Mutations in a nanobody against a Brachionus Clp1 domain protein

The target was the Clp1 N-terminal beta-sandwich domain-containing protein from Brachionus.

Target sequence, possibly a single domain: MQEFTLEPLTELRIETSVKCTLQLKSGFAEIFGTELSKNKDYTFPNGGKFAAFTWHGCTITISFLKKKII

Starting nanobody, numbered sequentially like the target: QVQLQESGGGLVQAGDSLRLSCAASGRGFSLPTMGWFRQAPGKEREFVAASGWSNKYADSVKGRFTISRNNAKNTVYLQMNSLKPEDTAVYYCVASLVRAVVPRPTPSQYAYWGQGTQVTVSS

This is the structural model for those sequences.
């Protein structure tokens, strides 16, 4: 898991090499103009490119899922 | 799943140069960002350098240290010139599965950590 804290009026540009799950942990953020809900899973595919913008600051986590079939 | 192995640490005198290497191994991942943190005795881990979309350096090493990368070998290098006693630390190789633009790199932004290699600079 990776964690990012953003200052007000900033954005986090992200390119991922694997499928990932983003959560808003605190504060406020939007992706492509859509406001994120806190602690909700937002999934992005391998090679995903996105930016999270915050008007007032936020903390975002990114987790990487690897599923094994037993 | 990704393993990072540092090499090239050692004991040198002030003013000397040293080159660290870090090789990444593991299946099914590319590593968009690789870099280095260091930890001196009794201190917190400190950002040194990272190679992502561009190279980023801590102010304390800018102009003396150079990060470079061989993508074909999944290897990152840290060329350390004009070494000072205050550069004495365990140097950790780090990696991330994302590229991101951040104002201040922190340990929590990196998913993978090597075991560390000791660099000691005597006066």
């Amino acid at each position: 898991m990776q964690e990012f804290t953003l200052e007000p009026l900033t954005e986090l540009r992200i390119e991922t090499s694997v499928k990932c799950t983003l959560q808003l942990k605190s504060g406020f953020a939007e992706i492509f103009g859509t406001e994120l809900s806190k602690n909700k899973d937002y999934t992005f595919p391998n090679g995903g490119k996105f930016a999270a913008f915050t008007w007032h600051g936020c903390t975002i986590t990114i987790s990487f899922l690897k599923k094994k079939i037993i | 799943q990704v393993q990072l192995q540092e090499s090239g640490g050692g004991l040198v005198q002030a003013g000397d140069s040293l080159r660290l290497s870090c090789a990444a191994s593991g299946r099914g991942f590319s590593l968009p960002t690789m870099g280095w943190f260091r930890q001196a005795p009794g201190k917190e881990r400190e950002f040194v350098a990272a190679s992502g979309w561009s190279n980023k350096y801590a102010d304390s090493v800018k102009g003396r240290f150079t990060i470079s990368r061989n993508n074909a070998k999944n290897t990152v290098y840290l060329q350390m010139n004009s070494l000072k006693p205050e550069d004495t630390a365990v140097y950790y190789c780090v990696a991330s599965l994302v590229r991101a633009v951040v104002p201040r790199p922190t340990p929590s932004q990196y998913a993978y950590w090597g075991q560390g290699t000791q660099v000691t600079v005597s006066s």

None of these binders was made or assayed; all structures and binding effects are predictions.

The first mutant was F29M/Q109N. What it did, basically, was leave predicted binding as it was. In the binder's CDR1 loop, Phe29 had rested against target Val18, whereas Met29 found no lasting partner. In CDR3, Asn109 kept the glutamine's backbone hydrogen bond to target Gln2 and its packing on target Phe4, and added a hydrogen bond to the backbone of target Glu3. Binder Ala100 shifted from target Phe4 to Leu12. A loss and a gain may have cancelled, or both may have mattered little. The starting design remained the baseline.

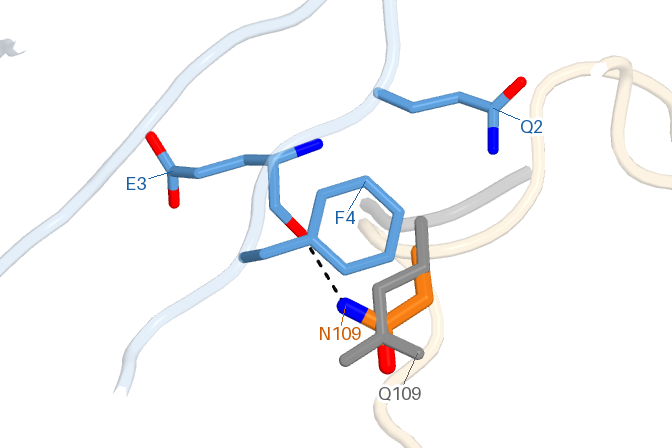
Q109N near target Gln2, Glu3 and Phe4, with the old side chain in gray, the new one in orange and target residues in blue. Only one of the repeated predictions is pictured each time, with dashes for its possible hydrogen bonds; the text goes by what most predictions agree on, which may be fewer bonds.

The binder with V101D was expected to bind about as avidly as the baseline. Val101 in CDR3 had only grazed target Glu11, Leu12 and Arg13. Asp101 formed a main-chain hydrogen bond with target Arg13, and binder Ala100 picked up target Leu12. Although the aspartate and arginine carried opposite charges, no salt bridge appeared, which may be why little changed. The mutant was set aside.

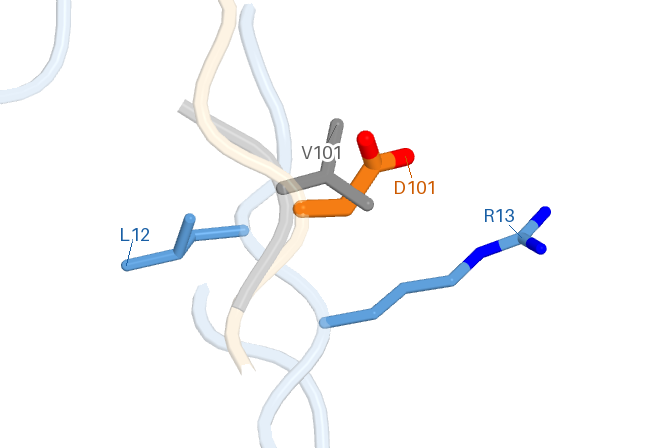
V101D beside target Leu12 and Arg13.

Predicted affinity for S96D/S108Y: down. In the baseline, binder Ser96 hydrogen-bonded to target Gln2, and the backbone of Ser108 paired with that of target Glu3. The mutant could not be placed reliably on the target, so its contacts were unknown. Added charge or bulk at these small CDR3 residues may have disturbed the fit along the target strand. Both serines stayed.

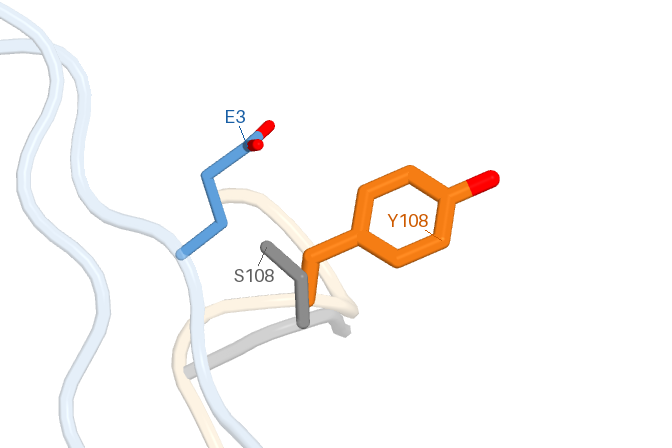
S108Y with target Glu3.

P32L essentially left modelled binding unchanged. Pro32 in CDR1 had touched only target Ser17, while the longer leucine lay across target Glu15, Thr16 and Ser17. Elsewhere, the backbone of binder Leu97 lost its hydrogen bond to target Gln2. The wider packing brought no clear net benefit, and the baseline stood.

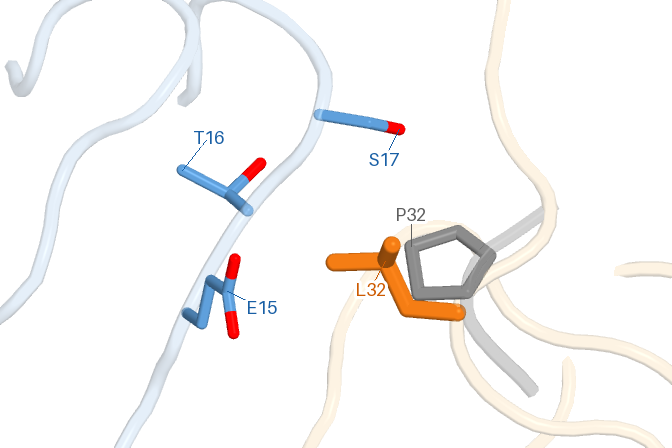
P32L alongside target Glu15, Thr16 and Ser17.

The V98P mutant was predicted to bind far less avidly than the baseline. Binder Val98 had nestled among target Phe4, Ile14, Thr16 and Phe64, a largely hydrophobic patch, and its neighbours Leu97 and Arg99 made main-chain hydrogen bonds with target Ser17 and Glu15. With proline, no dependable binding arrangement emerged. Proline restricts the backbone and has no amide hydrogen, so it plausibly spoiled both the packing and this strand-like pairing. It was dropped.

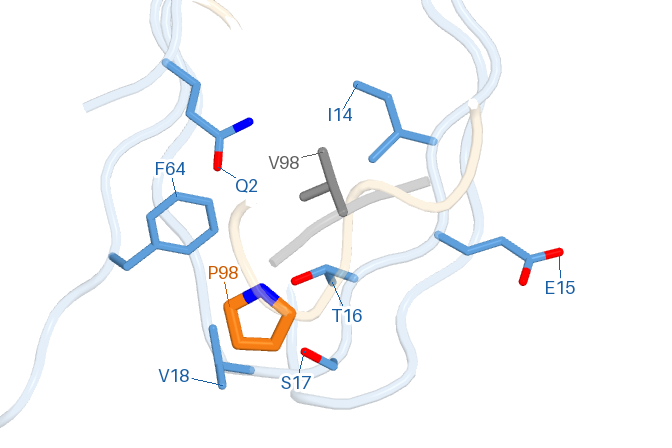
V98P laid onto the baseline's pose, with target residues including Ile14, Thr16 and Phe64.

For V101D/Q109N, computed affinity went up. Where the binder's valine had made only glancing contact, Asp101 packed against target Arg13, hydrogen-bonded to its backbone and formed a salt bridge with its positive side chain. Asn109 again added a hydrogen bond to the backbone of target Glu3, and binder Ala100 gained target Leu12. V101D had not helped alone, nor Q109N alongside F29M, so the two may have cooperated to seat CDR3 where the charges could pair. This mutant became the baseline.

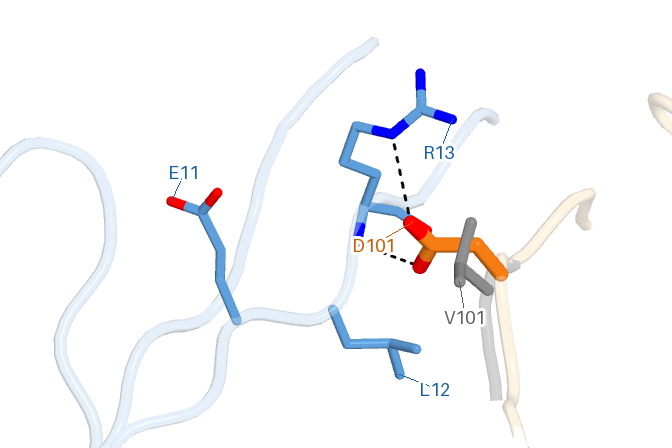
V101D with target Glu11, Leu12 and Arg13.

What D101W/Y110L did was reduce predicted binding. Trp101 merely brushed target Leu12 and Arg13, giving up the aspartate's salt bridge and hydrogen bonds. Leu110, like the tyrosine before it, stayed at the fringe near target Gln2. Binder Leu97 also lost its bond to target Gln2, and Ala100 its contact with target Leu12. The lost polar contacts at 101 seemed the likelier cause, though the pair did not separate the effects. Neither mutation was kept.

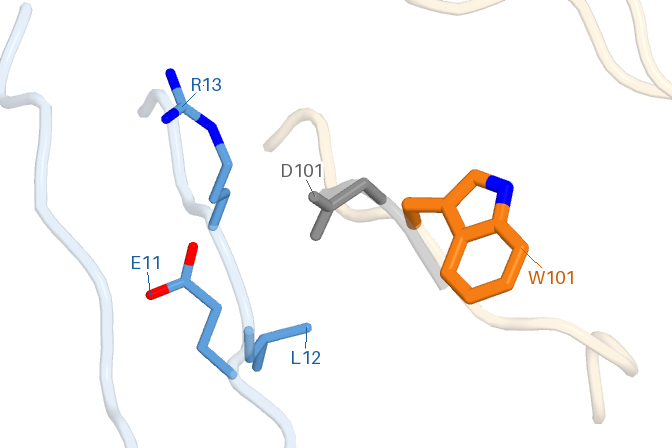
D101W near target Glu11, Leu12 and Arg13.

With S30R, the binder was expected to hold the target about as tightly as the baseline did. This CDR1 position hydrogen-bonded to target Ser17 through its backbone, which arginine could do as well as serine. The long, positive side chain found no partner of its own, and the bond from binder Leu97 to target Gln2 lapsed without evident cost. Ser30 was retained.

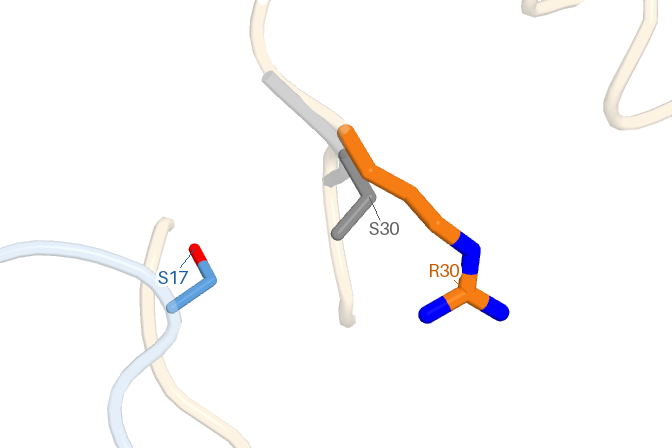
S30R next to target Ser17.

Modelled affinity for D101M/N109I: sharply down. Met101 preserved the main-chain pairing with target Arg13 but lost the salt bridge and the aspartate's other contacts there. Ile109 still engaged target Gln2 and Phe4, but lacked the asparagine's hydrogen bond to the Glu3 backbone. Binder Ser108 gained a bond to that backbone, while Ala100 left target Leu12. The result suggested that the polar groups at 101 and 109 did work that hydrophobic side chains of broadly similar size could not. The baseline was unchanged.

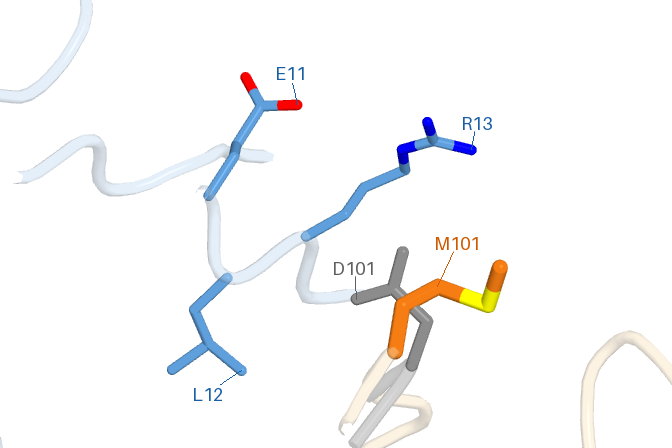
D101M with target Glu11, Leu12 and Arg13.

Y110M, in effect, left predicted binding where it was. Binder Tyr110 had scarcely reached target Gln2, and methionine only skimmed target Met1 and Gln2. With so little contact either way, the position appeared to contribute little, and the tyrosine stayed.

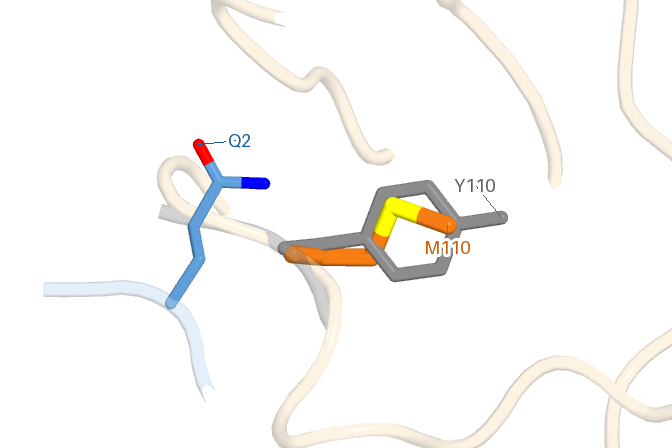
Y110M near target Gln2.

The binder with V98I was predicted to bind more avidly than the baseline. Ile98 sat against target Phe4, Ile14, Thr16 and Phe64, as valine had. Isoleucine keeps valine's strand-friendly beta branch and adds a carbon, so it may have filled the hydrophobic patch more snugly. The contacts alone did not explain the gain, since packing on target Ile62 and the bond from binder Leu97 to target Gln2 both disappeared. V98I joined V101D/Q109N in the baseline.

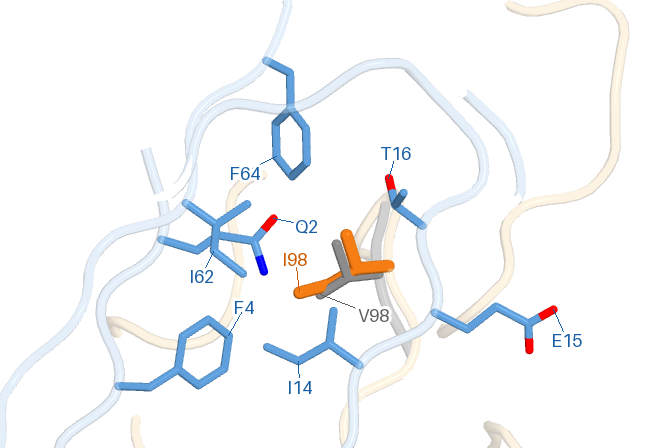
V98I among target residues including Phe4, Ile14, Thr16, Ile62 and Phe64.

For S108D, predicted affinity was flat. Asp108 kept the serine's main-chain hydrogen bond with target Glu3 but brought a negative charge close to that glutamate. Any repulsion seemed to be tolerated, perhaps because the useful contact ran through the backbone. The mutation was not carried forward.

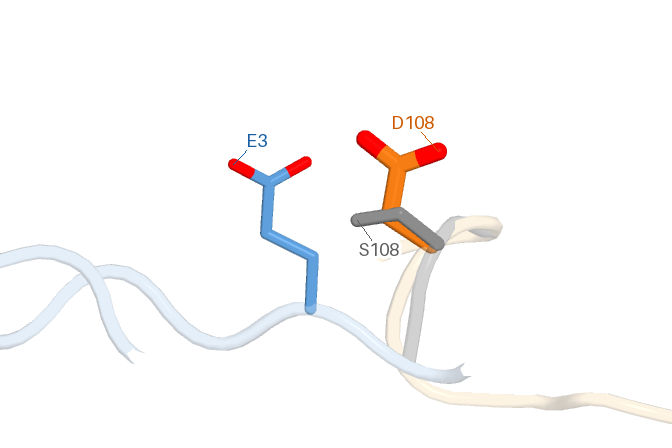
S108D beside target Glu3.

What I98K did was cut modelled binding severely. The isoleucine had been surrounded by target Phe4, Ile14, Thr16 and Phe64, and the lysine mutant had no trustworthy placement on the target. Burying a charge among mostly nonpolar side chains costs it its hydration, which was a likely explanation. Ile98 stayed.

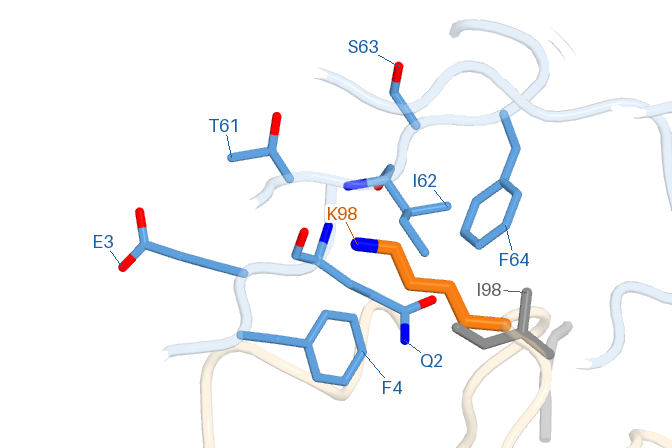
I98K laid onto the baseline's pose, with target residues including Phe4, Ile62 and Phe64.

The P32L/A111L mutant was expected to bind more tightly than the baseline. Leu32 again extended the proline's contact with target Ser17 to Glu15 and Thr16. In CDR3, Leu111 kept the alanine's contact with target Gln2 and also reached Phe64. Contacts returned between binder Phe29 and target Val18, binder Ser30 and target Ser17, and binder Ile98 and target Ile62. Against this, Trp53 in CDR2 lost its hydrogen bond to target Glu15, and Asp101 its bonds to the backbone of target Arg13. Broader packing apparently outweighed those losses. P32L had been neutral on an earlier baseline, hinting at a role for Leu111, but A111L was never tried alone. Both mutations entered the baseline.

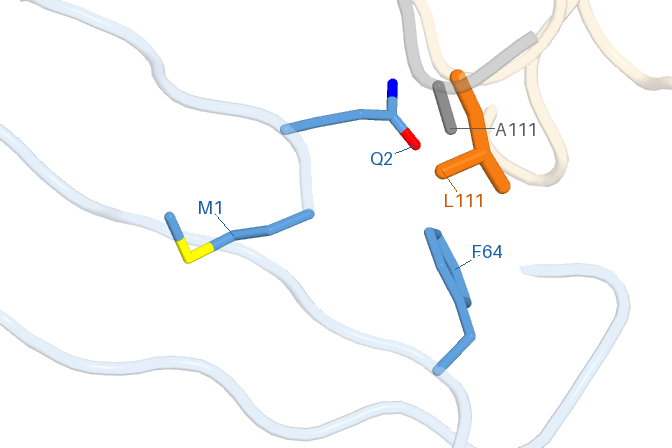
A111L with target Met1, Gln2 and Phe64.

Computed affinity for S30G/L32T: down. Gly30 kept the backbone hydrogen bond to target Ser17, but Thr32 hardly reached that serine and gave up the leucine's packing on target Glu15 and Thr16. Binder Phe29 also came off target Val18. The shorter side chain at 32, a loop loosened by glycine, or both could have been responsible. The mutant was discarded.

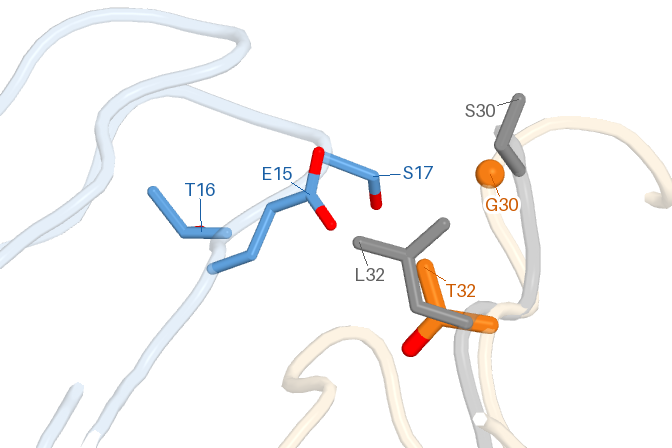
S30G/L32T near target Glu15, Thr16 and Ser17.

The effect of S96G/L97I was a large reduction in predicted binding. Gly96 lost the serine's hydrogen bond to target Gln2. Ile97 kept the main-chain pairing with target Ser17 and the contact with Phe64, but lost the leucine's additional bond to Ser17 and traded target Val18 for Ile69. Binder Ile98 withdrew from target Ile14 and Thr16, and Val102 from target Phe4. Contacts gained by binder Phe29 with target Ile69 and by Asp101 with target Arg13 did not compensate. Together the mutations seemed to unseat CDR3 from the hydrophobic patch, and neither was kept.

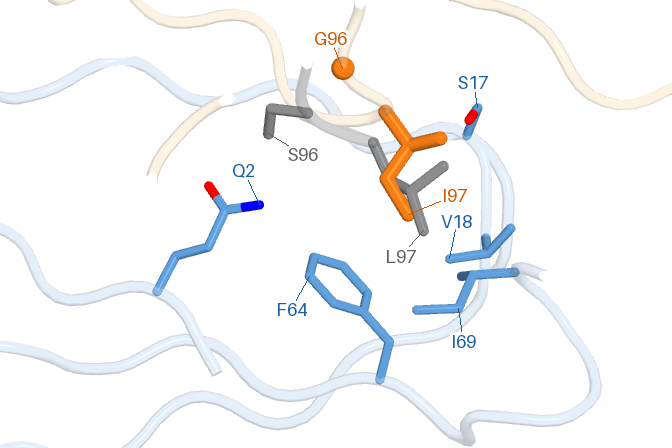
S96G/L97I with target Gln2, Ser17, Val18, Phe64 and Ile69.

The binder with S96F/L111M was predicted to bind far less avidly than the baseline. Ser96 had hydrogen-bonded to target Gln2, and Leu111 had lain against target Gln2 and Phe64. The mutant gave no reliable complex for comparison. Phenylalanine lacks the hydroxyl and may have crowded the site, although a cost from Met111 could not be excluded. The baseline stood.

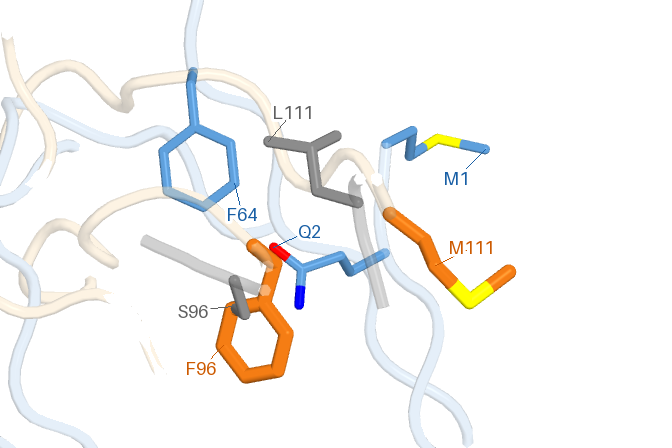
S96F/L111M laid onto the baseline's pose, with target Met1, Gln2 and Phe64.

The best design overall was P32L/V98I/V101D/Q109N/A111L. It was predicted to bind far better than the starting nanobody, with moderate confidence in the modelled interface.

Final sequence: QVQLQESGGGLVQAGDSLRLSCAASGRGFSLLTMGWFRQAPGKEREFVAASGWSNKYADSVKGRFTISRNNAKNTVYLQMNSLKPEDTAVYYCVASLIRADVPRPTPSNYLYWGQGTQVTVSS

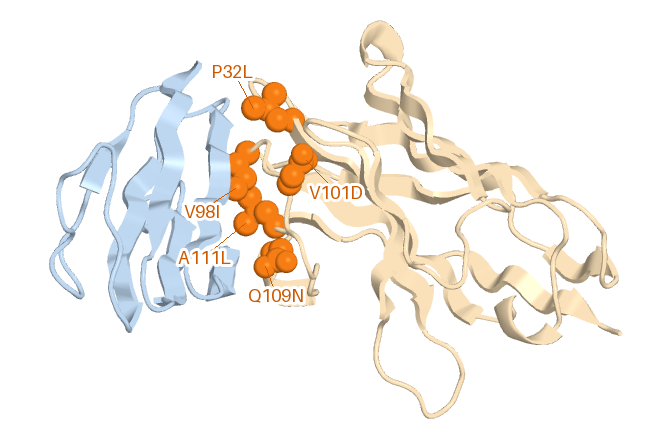
The whole final complex, with the target in pale blue, the binder in pale orange and side chains that differ from the start as orange spheres.

The predictions favored a CDR3 that paired its backbone with the target's, through binder Leu97, Arg99 and Ser108, and covered the hydrophobic patch around target Phe4, Ile14 and Phe64. Binder position 98 was central and did best with a branched, nonpolar isoleucine, supported by Leu97, Val102 and Leu111. In CDR1, the favored design had a leucine at 32, long enough to span target Glu15 to Ser17. Around this packing, short polar side chains fared best: binder Ser96 at target Gln2, Asn109 at the backbone of target Glu3, and Asp101 near target Arg13. The last two helped as a pair, though Asp101 was no longer a steady contact in the final model.

Binder positions 30, 108 and 110 tolerated the single mutations tried, without predicted gain. The clearest things to avoid were proline or lysine at 98. Evidence from paired mutations also argued against hydrophobic replacements at 101 and 109, against shrinking 30 and 32 together, and against disturbing Ser96 and Leu97. Every mutant lacking Ser96 was predicted to bind more weakly, although each also carried a second mutation.